Client: The target is a UPF0033 domain-containing protein from Vibrio: MERLLDLRAERCPMALLLAKRYVTTLTVGEEAEVILSDESSFQDVERYFRLKNHLVISEKIDDGFRLKVVIQN

The starting antibody Fv is: VH: QVQLVQSGAEVKKPGASVKVSCKASGYNFLDSEIHWVRQAPGQGLEWMGRIIPEGGITKYAPRLQDRVTMTRDTSTSTVYMELSSLRSEDTAVYYCARRYSGPFGYWGQGTTVTVSS VL: DVVMTQSPLSLPVTLGQPASISCKSSQSLERGNRITYLNWFQQRPGQSPRRLIYEGSKRASGVPDRFSGSGSGTDFTLKISRVEAEDVGVYYCMQSKQTPYTFGQGTRLEIK

Predicted starting complex, target first:
């Protein structure tokens, strides 16, 4: 099942808090996408996932930013 | 300019294997999933699976998972799809496609694989 | 597996007239109320597919605004407001809600 957390209506700190809470519901090997509208929120969430040593793929998209995270621990 | 350039056409006998390459350029190879989709002659499209180049993490269509293997070589920015135990119904054009702003934002030119006895 | 059903399978259209293609899925392509996992592709004769629409209604970069996608739940529509000669080809809907991703049978658009 593909998991998506659409945070385009949110800004930090709320965007980061929601992203943190969401990935704590996931186990090793699970994948999720997070979509954000602003660069600052995107950078904060991306930094958090990398600090937790998850595999992170990020990209600029037409109307925001996409993060794919694969839970590694 | 994003490009996905695939290897040339292949003719195979039933029971053999084929390995198709897809060389990516114009973006950071590790940043996007690469998917494989095939199209039998005169038919529609069938998703085969995908690979996340960072880490080499794969997911395959259940109907093909026993016969398909996807790998990558990060030094050459190239993804490979190998299909074993070929049958005549595997005759198709095989496409690689890059996820960008949703599925399949960019497509390779296609590789024709013909399986004939 | 999610079954995707397109209609019509063959669509002759007069140049400059509108065209409409229906796509129905065997289950909802929405997760909650936020994202629609329905995509549209165009395949011109002898070419690779090209993405037209993602998330049900968003046009991909470089796609003319005469193409629009609409619908929700299980019923989706691709519209071309004024068909041009270069629009000839086969159009596919695809769901990306869950693997395996599955396509409709295709709709062949021709100029009559």

Consultant: Every structure and outcome here is a model's prediction, not an experimental result.

Client: With each chain numbered sequentially, H: and L: marking the binder's heavy and light chains and target residues unprefixed, is the L:Asn33→Gln mutant likely to gain or lose affinity?

Consultant: Likely neither; affinity probably holds. Neither amide makes a lasting contact with the target from this CDR-L1 position, so the extra length seems to add nothing. The starting design remains the template, meaning the best so far.

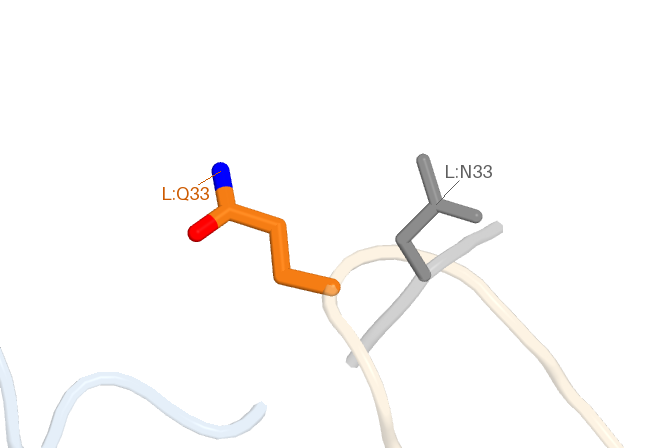
L:Asn33→Gln is overlaid on the new pose, old side chain gray and new orange, with no target residue, otherwise blue, near enough to draw. In every panel, a dashed line is a polar contact in that particular model; the text counts only contacts that most of the models share.

Client: What's the likely effect of H:Ile57→Glu with H:Lys59→Glu?

Consultant: Likely a loss in binding. In CDR-H2, H:Ile57 rests against Leu55 and Val70, while H:Lys59 grazes Glu31. The mutant cannot be placed reliably, but new acids beside a hydrophobic patch and a target glutamate are plausibly unwelcome.

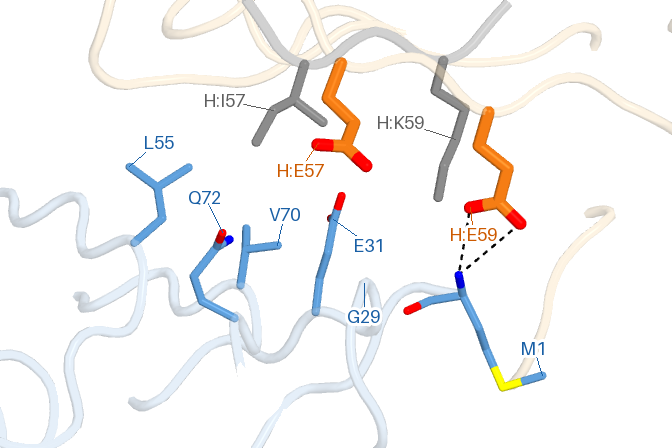
H:Ile57→Glu and H:Lys59→Glu are shown with target residues including Glu31, Leu55 and Val70.

Client: Would the antibody bind better or worse after H:Glu33→Lys?

Consultant: Worse, by prediction. H:Glu33 in CDR-H1 forms a salt bridge with Lys68, despite lying near the target's own Glu33. The new pose is uncertain, but reversing the charge probably turns that bridge into repulsion.

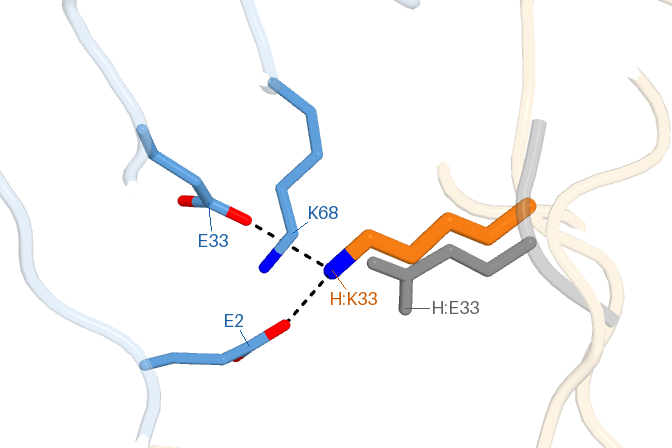
H:Glu33→Lys is shown with the target's Glu2, Glu33 and Lys68.

Client: Good or bad for binding: H:Arg99→Met with L:Arg31→Asn?

Consultant: Bad, as modelled. H:Arg99 in CDR-H3 pairs with the target's Glu33 and lies against the like-charged Arg66. L:Arg31 in CDR-L1 touches Met1 and hydrogen-bonds to the Glu2 backbone. The mutant has no dependable pose, and either change could contribute.

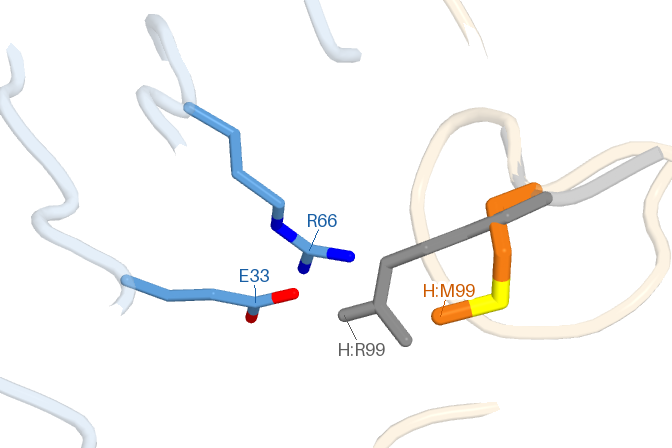
H:Arg99→Met is shown with the target's Glu33 and Arg66.

Client: Does H:Arg99→Met alone bind less or more avidly than the template?

Consultant: Less avidly, it is predicted, so this change suffices for a loss. Methionine removes the positive charge beside Arg66 but cannot form the salt bridge to Glu33. That may be a poor trade, though the new geometry is unresolved.

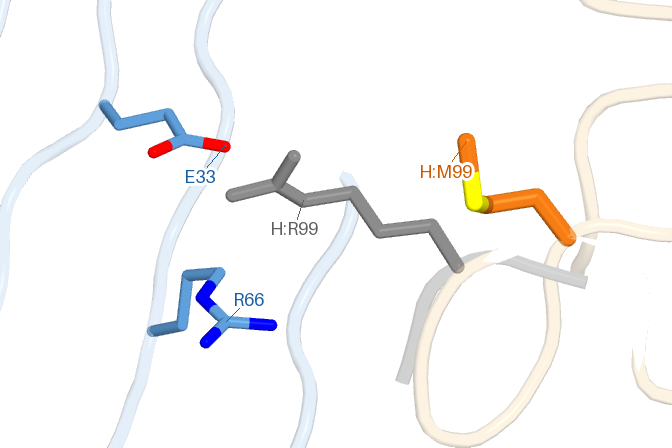
The single change H:Arg99→Met appears with the target's Glu33 and Arg66.

Client: Assess whether the L:Tyr101→Asn mutant is likely to gain or lose affinity.

Consultant: Likely neither. L:Tyr101 in CDR-L3 leans on Glu2 and hydrogen-bonds to it. Where asparagine would sit is unclear, but the tyrosine's contacts seem dispensable. The template stays.

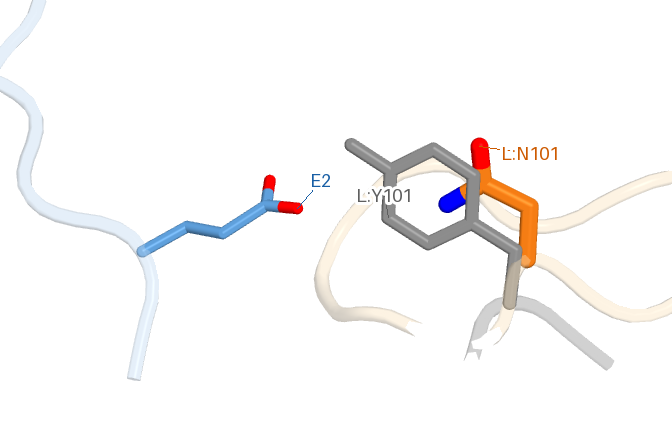
L:Tyr101→Asn is shown with the target's Glu2.

Client: What's the likely effect of H:Glu54→Trp with L:Tyr101→Leu?

Consultant: Likely a loss in binding. H:Glu54 in CDR-H2 lies against Leu55, where tryptophan may be too bulky, and leucine cannot keep the tyrosine's hydrogen bond to Glu2. The tolerance of L:Asn101 casts suspicion on tryptophan, but there is no trustworthy pose or single mutant to confirm it.

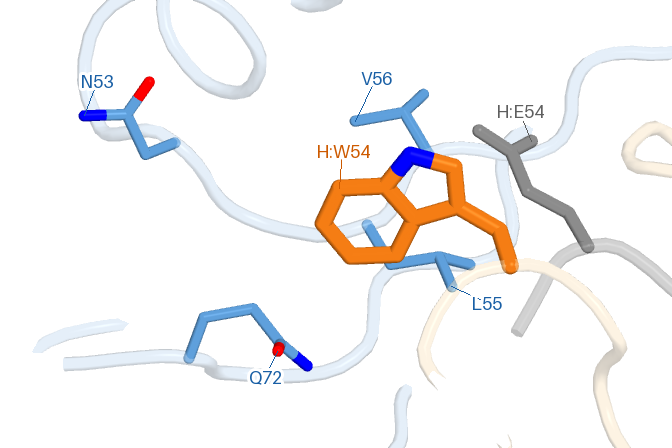
H:Glu54→Trp is shown with the target's Asn53, Leu55, Val56 and Gln72.

Client: Would binding be better or worse after H:Ile52→Asn with H:Arg99→Tyr?

Consultant: Worse, the prediction says. H:Ile52 in CDR-H2 makes a hydrophobic contact with the target's Ile57, which a polar amide would suit poorly, and tyrosine gives up the salt bridge to Glu33. Without a settled pose, both remain possible causes.

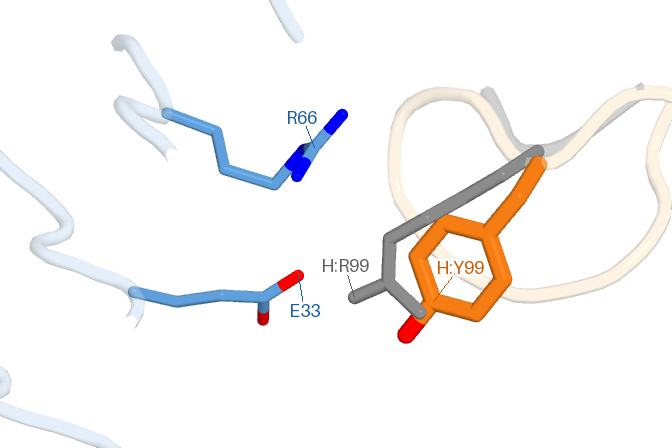
H:Arg99→Tyr is overlaid on the earlier pose with the target's Glu33 and Arg66.

Client: Good or bad for binding: H:Asp31→Asn?

Consultant: Good, as computed. This CDR-H1 aspartate only brushes Ile57, Ser58 and Arg66, whereas asparagine hydrogen-bonds to the Ser58 backbone. An amide can donate a hydrogen bond where a carboxylate cannot, which may explain the gain. H:Tyr100 also settles against Glu59 and Ile61. This mutant becomes the template.

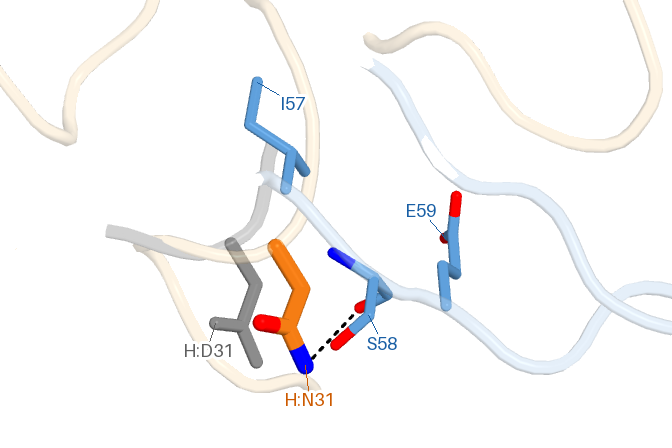
H:Asp31→Asn is shown with the target's Ile57, Ser58 and Glu59.

Client: Does H:Ile57→Val with L:Thr99→Phe bind less or more avidly than that template?

Consultant: More avidly, by prediction, and both changes carry forward. Valine loosens the isoleucine's contact with Val70, while in CDR-L3 phenylalanine lies against Glu2, which threonine hardly reaches. Elsewhere, H:Asn31 meets Ile57, H:Glu33 presses on Lys68, and H:Arg99 replaces H:Arg98 as the salt-bridge partner of Glu59, though H:Tyr100 loses its new contacts. Neither change can take sole credit.

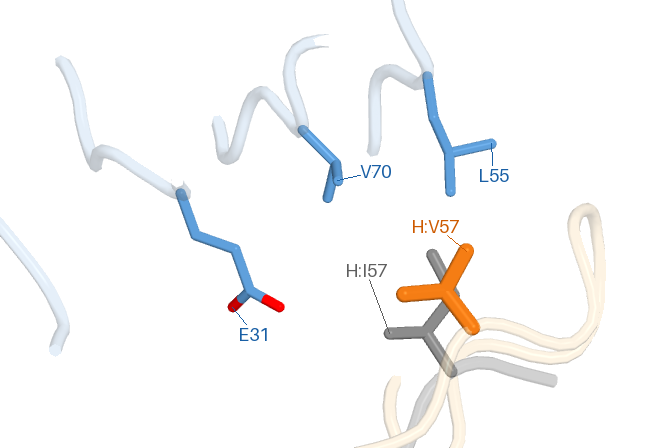
H:Ile57→Val is shown with the target's Glu31, Leu55 and Val70.

Client: Is a mutant with H:Glu54→Ala and H:Gly102→Ser likely to gain or lose affinity?

Consultant: Likely to lose it. Alanine keeps little contact with Leu55, and in CDR-H3 serine skims Arg66 where glycine skims Glu59. H:Arg99 trades its bridge to Glu59 for one to Glu2 and approaches the positive Lys68, a shift that may be costly.

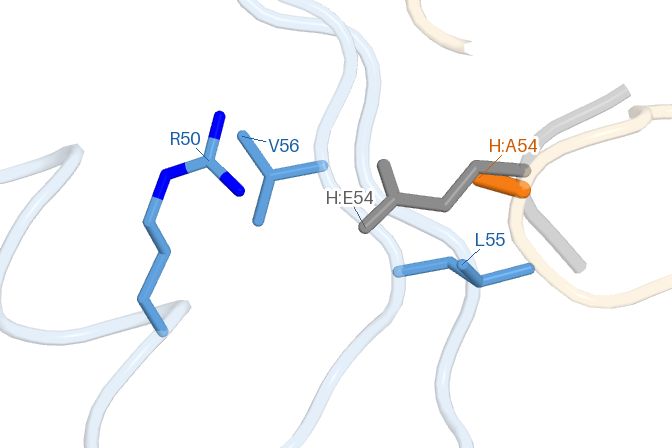
H:Glu54→Ala is shown with the target's Arg50, Leu55 and Val56.

Client: What's the likely effect of H:Glu33→Tyr with H:Val57→Tyr?

Consultant: Likely a large loss in binding. In this template H:Glu33 touches Ile57 and forms salt bridges with Arg66 and Lys68, which tyrosine cannot do. A ring replacing H:Val57 may also crowd Leu55 and Val70. Both are inferences, as the mutant has no reliable placement.

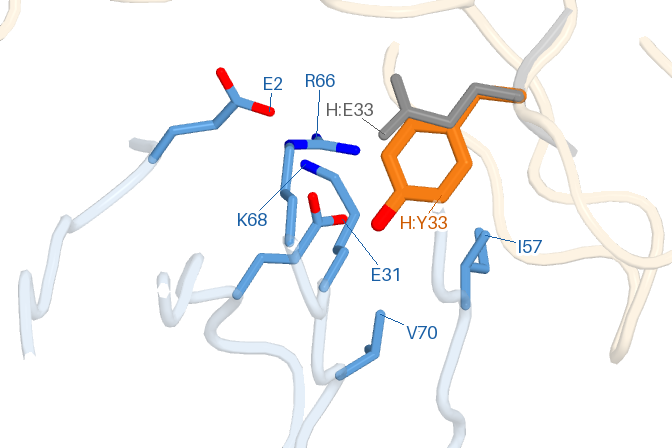
H:Glu33→Tyr is overlaid on the earlier pose with target residues including Ile57, Arg66 and Lys68.

Client: Would it bind better or worse after L:Tyr54→Asn with L:Phe99→Asn?

Consultant: Neither; binding is expected to be similar. The framework residue L:Tyr54 gives up a hydrogen bond to Asp62, L:Phe99 gives up its contact with Glu2, and neither asparagine engages the target steadily. Neither ring seems essential, though the template keeps both.

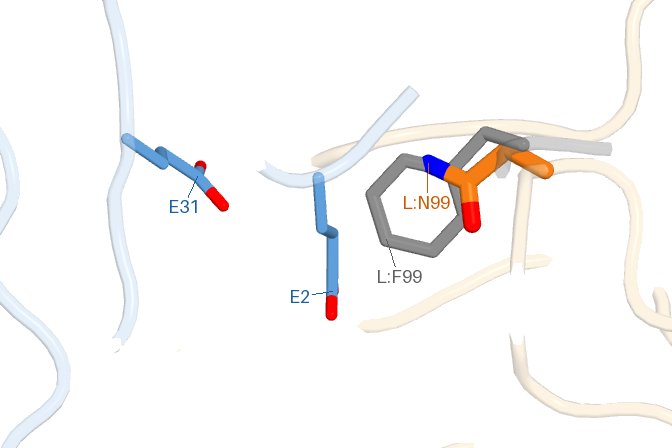
L:Phe99→Asn is shown with the target's Glu2 and Glu31.

Client: Good or bad for binding: H:Asn31→Tyr with L:Ile35→Asp?

Consultant: Very bad, as modelled. The first change removes the amide that bonds to the Ser58 backbone. The second puts a charge in CDR-L1 where L:Ile35 meets the hydrophobic Leu4. Either could hurt, and the pose is too uncertain to divide the blame.

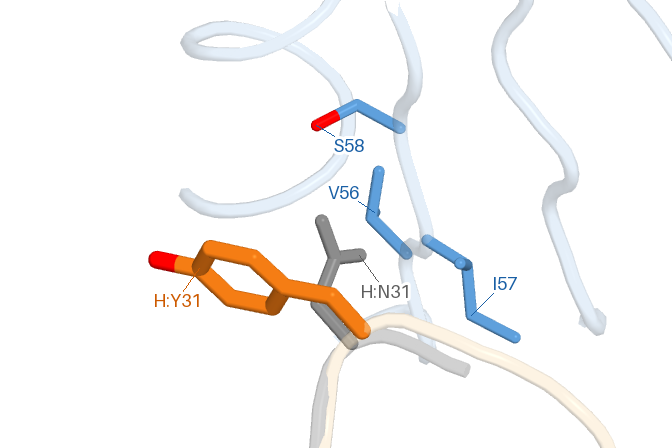
H:Asn31→Tyr is overlaid on the earlier pose with the target's Val56, Ile57 and Ser58.

Client: Does H:Leu30→Asp with H:Val57→Ile bind less or more avidly than the template?

Consultant: Less avidly, it is predicted. Neither H:Leu30 nor its replacement holds on to the target from CDR-H1. The restored isoleucine fits against Leu55 and Val70, but H:Arg99 loses its bridge to Glu59, H:Glu33 its close fit to Lys68, and L:Arg31 its contact with Leu4. Tighter local packing, it seems, need not improve the whole interface.

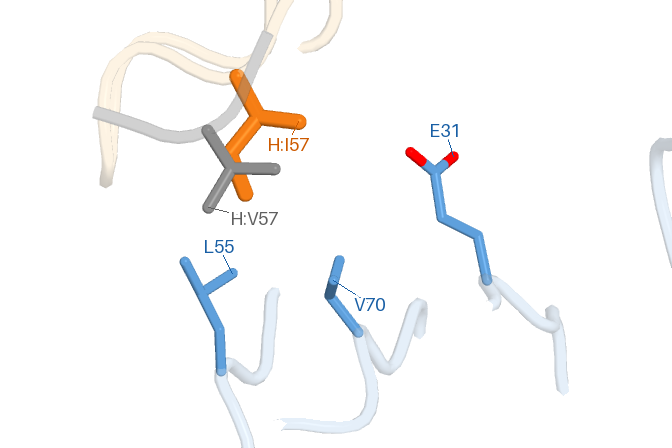
H:Val57→Ile is shown with the target's Glu31, Leu55 and Val70.

Client: Assess whether H:Gly102→Ser alone is likely to gain or lose affinity.

Consultant: Likely to lose affinity. Serine finds no stable partner in place of glycine's faint contact with Glu59. H:Arg99 again leaves Glu59 and nears Lys68, and H:Asn31 slips off Ile57, although H:Tyr100 and H:Ser101 now touch Glu59. Replacing the flexible glycine may reshape the loop and leave the arginine badly placed.

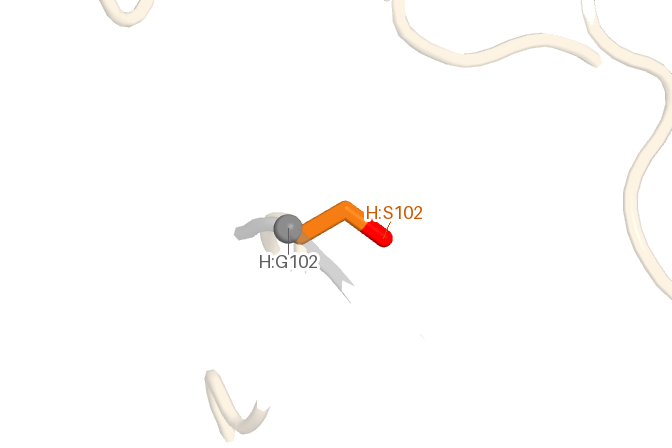
H:Gly102→Ser is shown with no target residue near enough to draw.

Client: What's the likely effect of H:Arg99→Asp together with H:Gly102→Ser?

Consultant: Likely a gain in binding, and both enter the template. H:Asp99 forms a salt bridge with Lys68, although it sits near Glu59, the arginine's former partner. H:Ser102 only grazes Arg66, while H:Tyr100 and H:Ser101 hydrogen-bond to the Lys60 backbone. Since serine alone is unfavorable, aspartate makes the difference in this setting, probably by turning repulsion from Lys68 into attraction, which methionine and tyrosine cannot do. Whether it needs the serine is unknown.

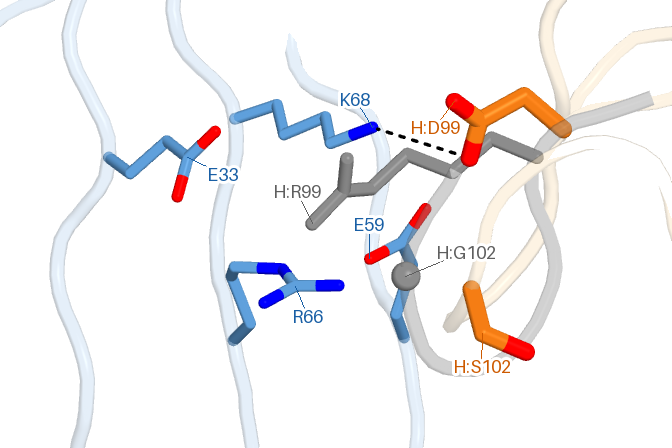
H:Arg99→Asp and H:Gly102→Ser are shown with the target's Glu33, Glu59, Arg66 and Lys68.

Client: Would this template bind better or worse after H:Glu54→Ala?

Consultant: Better, by prediction, so the change is kept. Alanine retains only a trace of the glutamate's contact with Leu55. Farther away, L:Asn33 meets Leu4, while L:Ile35 leaves the target's Ile35 and L:Lys58 loses its bridge to Asp63. These contacts do not readily explain the gain. The earlier loss with this alanine may have come from pairing H:Ser102 with H:Arg99.

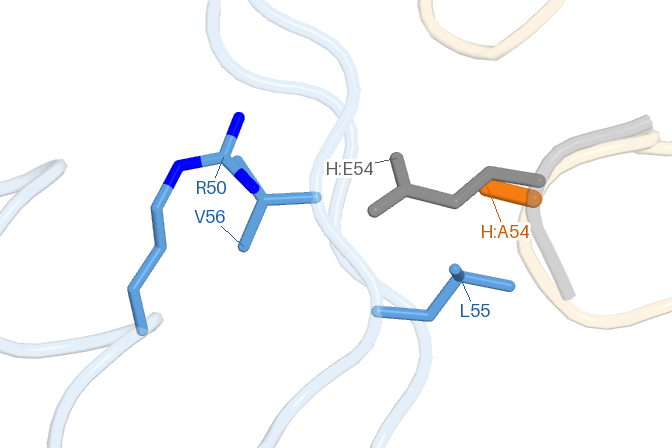
The single change H:Glu54→Ala appears with the target's Arg50, Leu55 and Val56.

Client: Which design is best overall?

Consultant: That last mutant, predicted to bind far better than the start, with a confidently modelled interface. It carries H:Asp31→Asn, H:Glu54→Ala, H:Ile57→Val, H:Arg99→Asp, H:Gly102→Ser and L:Thr99→Phe.

Its sequence is: VH: QVQLVQSGAEVKKPGASVKVSCKASGYNFLNSEIHWVRQAPGQGLEWMGRIIPAGGVTKYAPRLQDRVTMTRDTSTSTVYMELSSLRSEDTAVYYCARDYSSPFGYWGQGTTVTVSS VL: DVVMTQSPLSLPVTLGQPASISCKSSQSLERGNRITYLNWFQQRPGQSPRRLIYEGSKRASGVPDRFSGSGSGTDFTLKISRVEAEDVGVYYCMQSKQFPYTFGQGTRLEIK

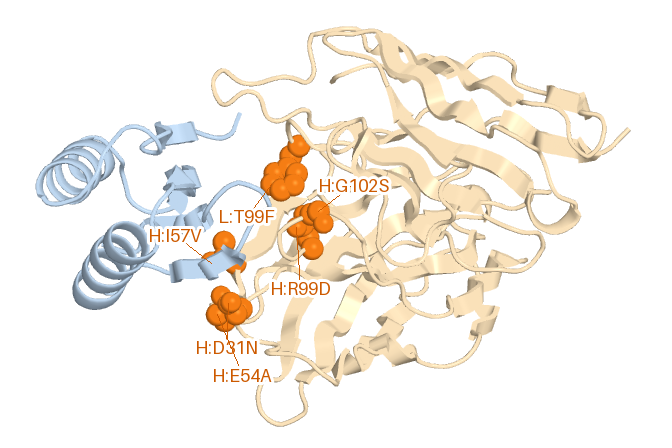
The whole final complex shows the target in pale blue and the binder in pale orange, with side chains that differ from the start as orange spheres.

Client: What does this target want from a binder?

Consultant: The predictions favor acids facing Lys68, namely H:Glu33 and H:Asp99, the latter alongside H:Ser102. They also favor hydrogen bonds to the target's backbone, from the amide of H:Asn31 to Ser58 and from H:Ser101 to Lys60. Around Leu55 and Ile57, modest nonpolar side chains fare best: H:Ile52, H:Val57 and a small H:Ala54. On the light chain, L:Arg31 and L:Asn33 cover the stretch from Glu2 to Arg8, and L:Lys58 pairs with Asp62, while the rings of L:Tyr54, L:Phe99 and L:Tyr101 appear replaceable.

The predictions argue against lysine in place of H:Glu33, methionine at H:99, and H:Ser102 while H:Arg99 remains. Less certainly, because these come only in paired changes, they disfavor large aromatics at H:31, H:33, H:54, H:57 and H:99, and acids facing Leu4 or Val70.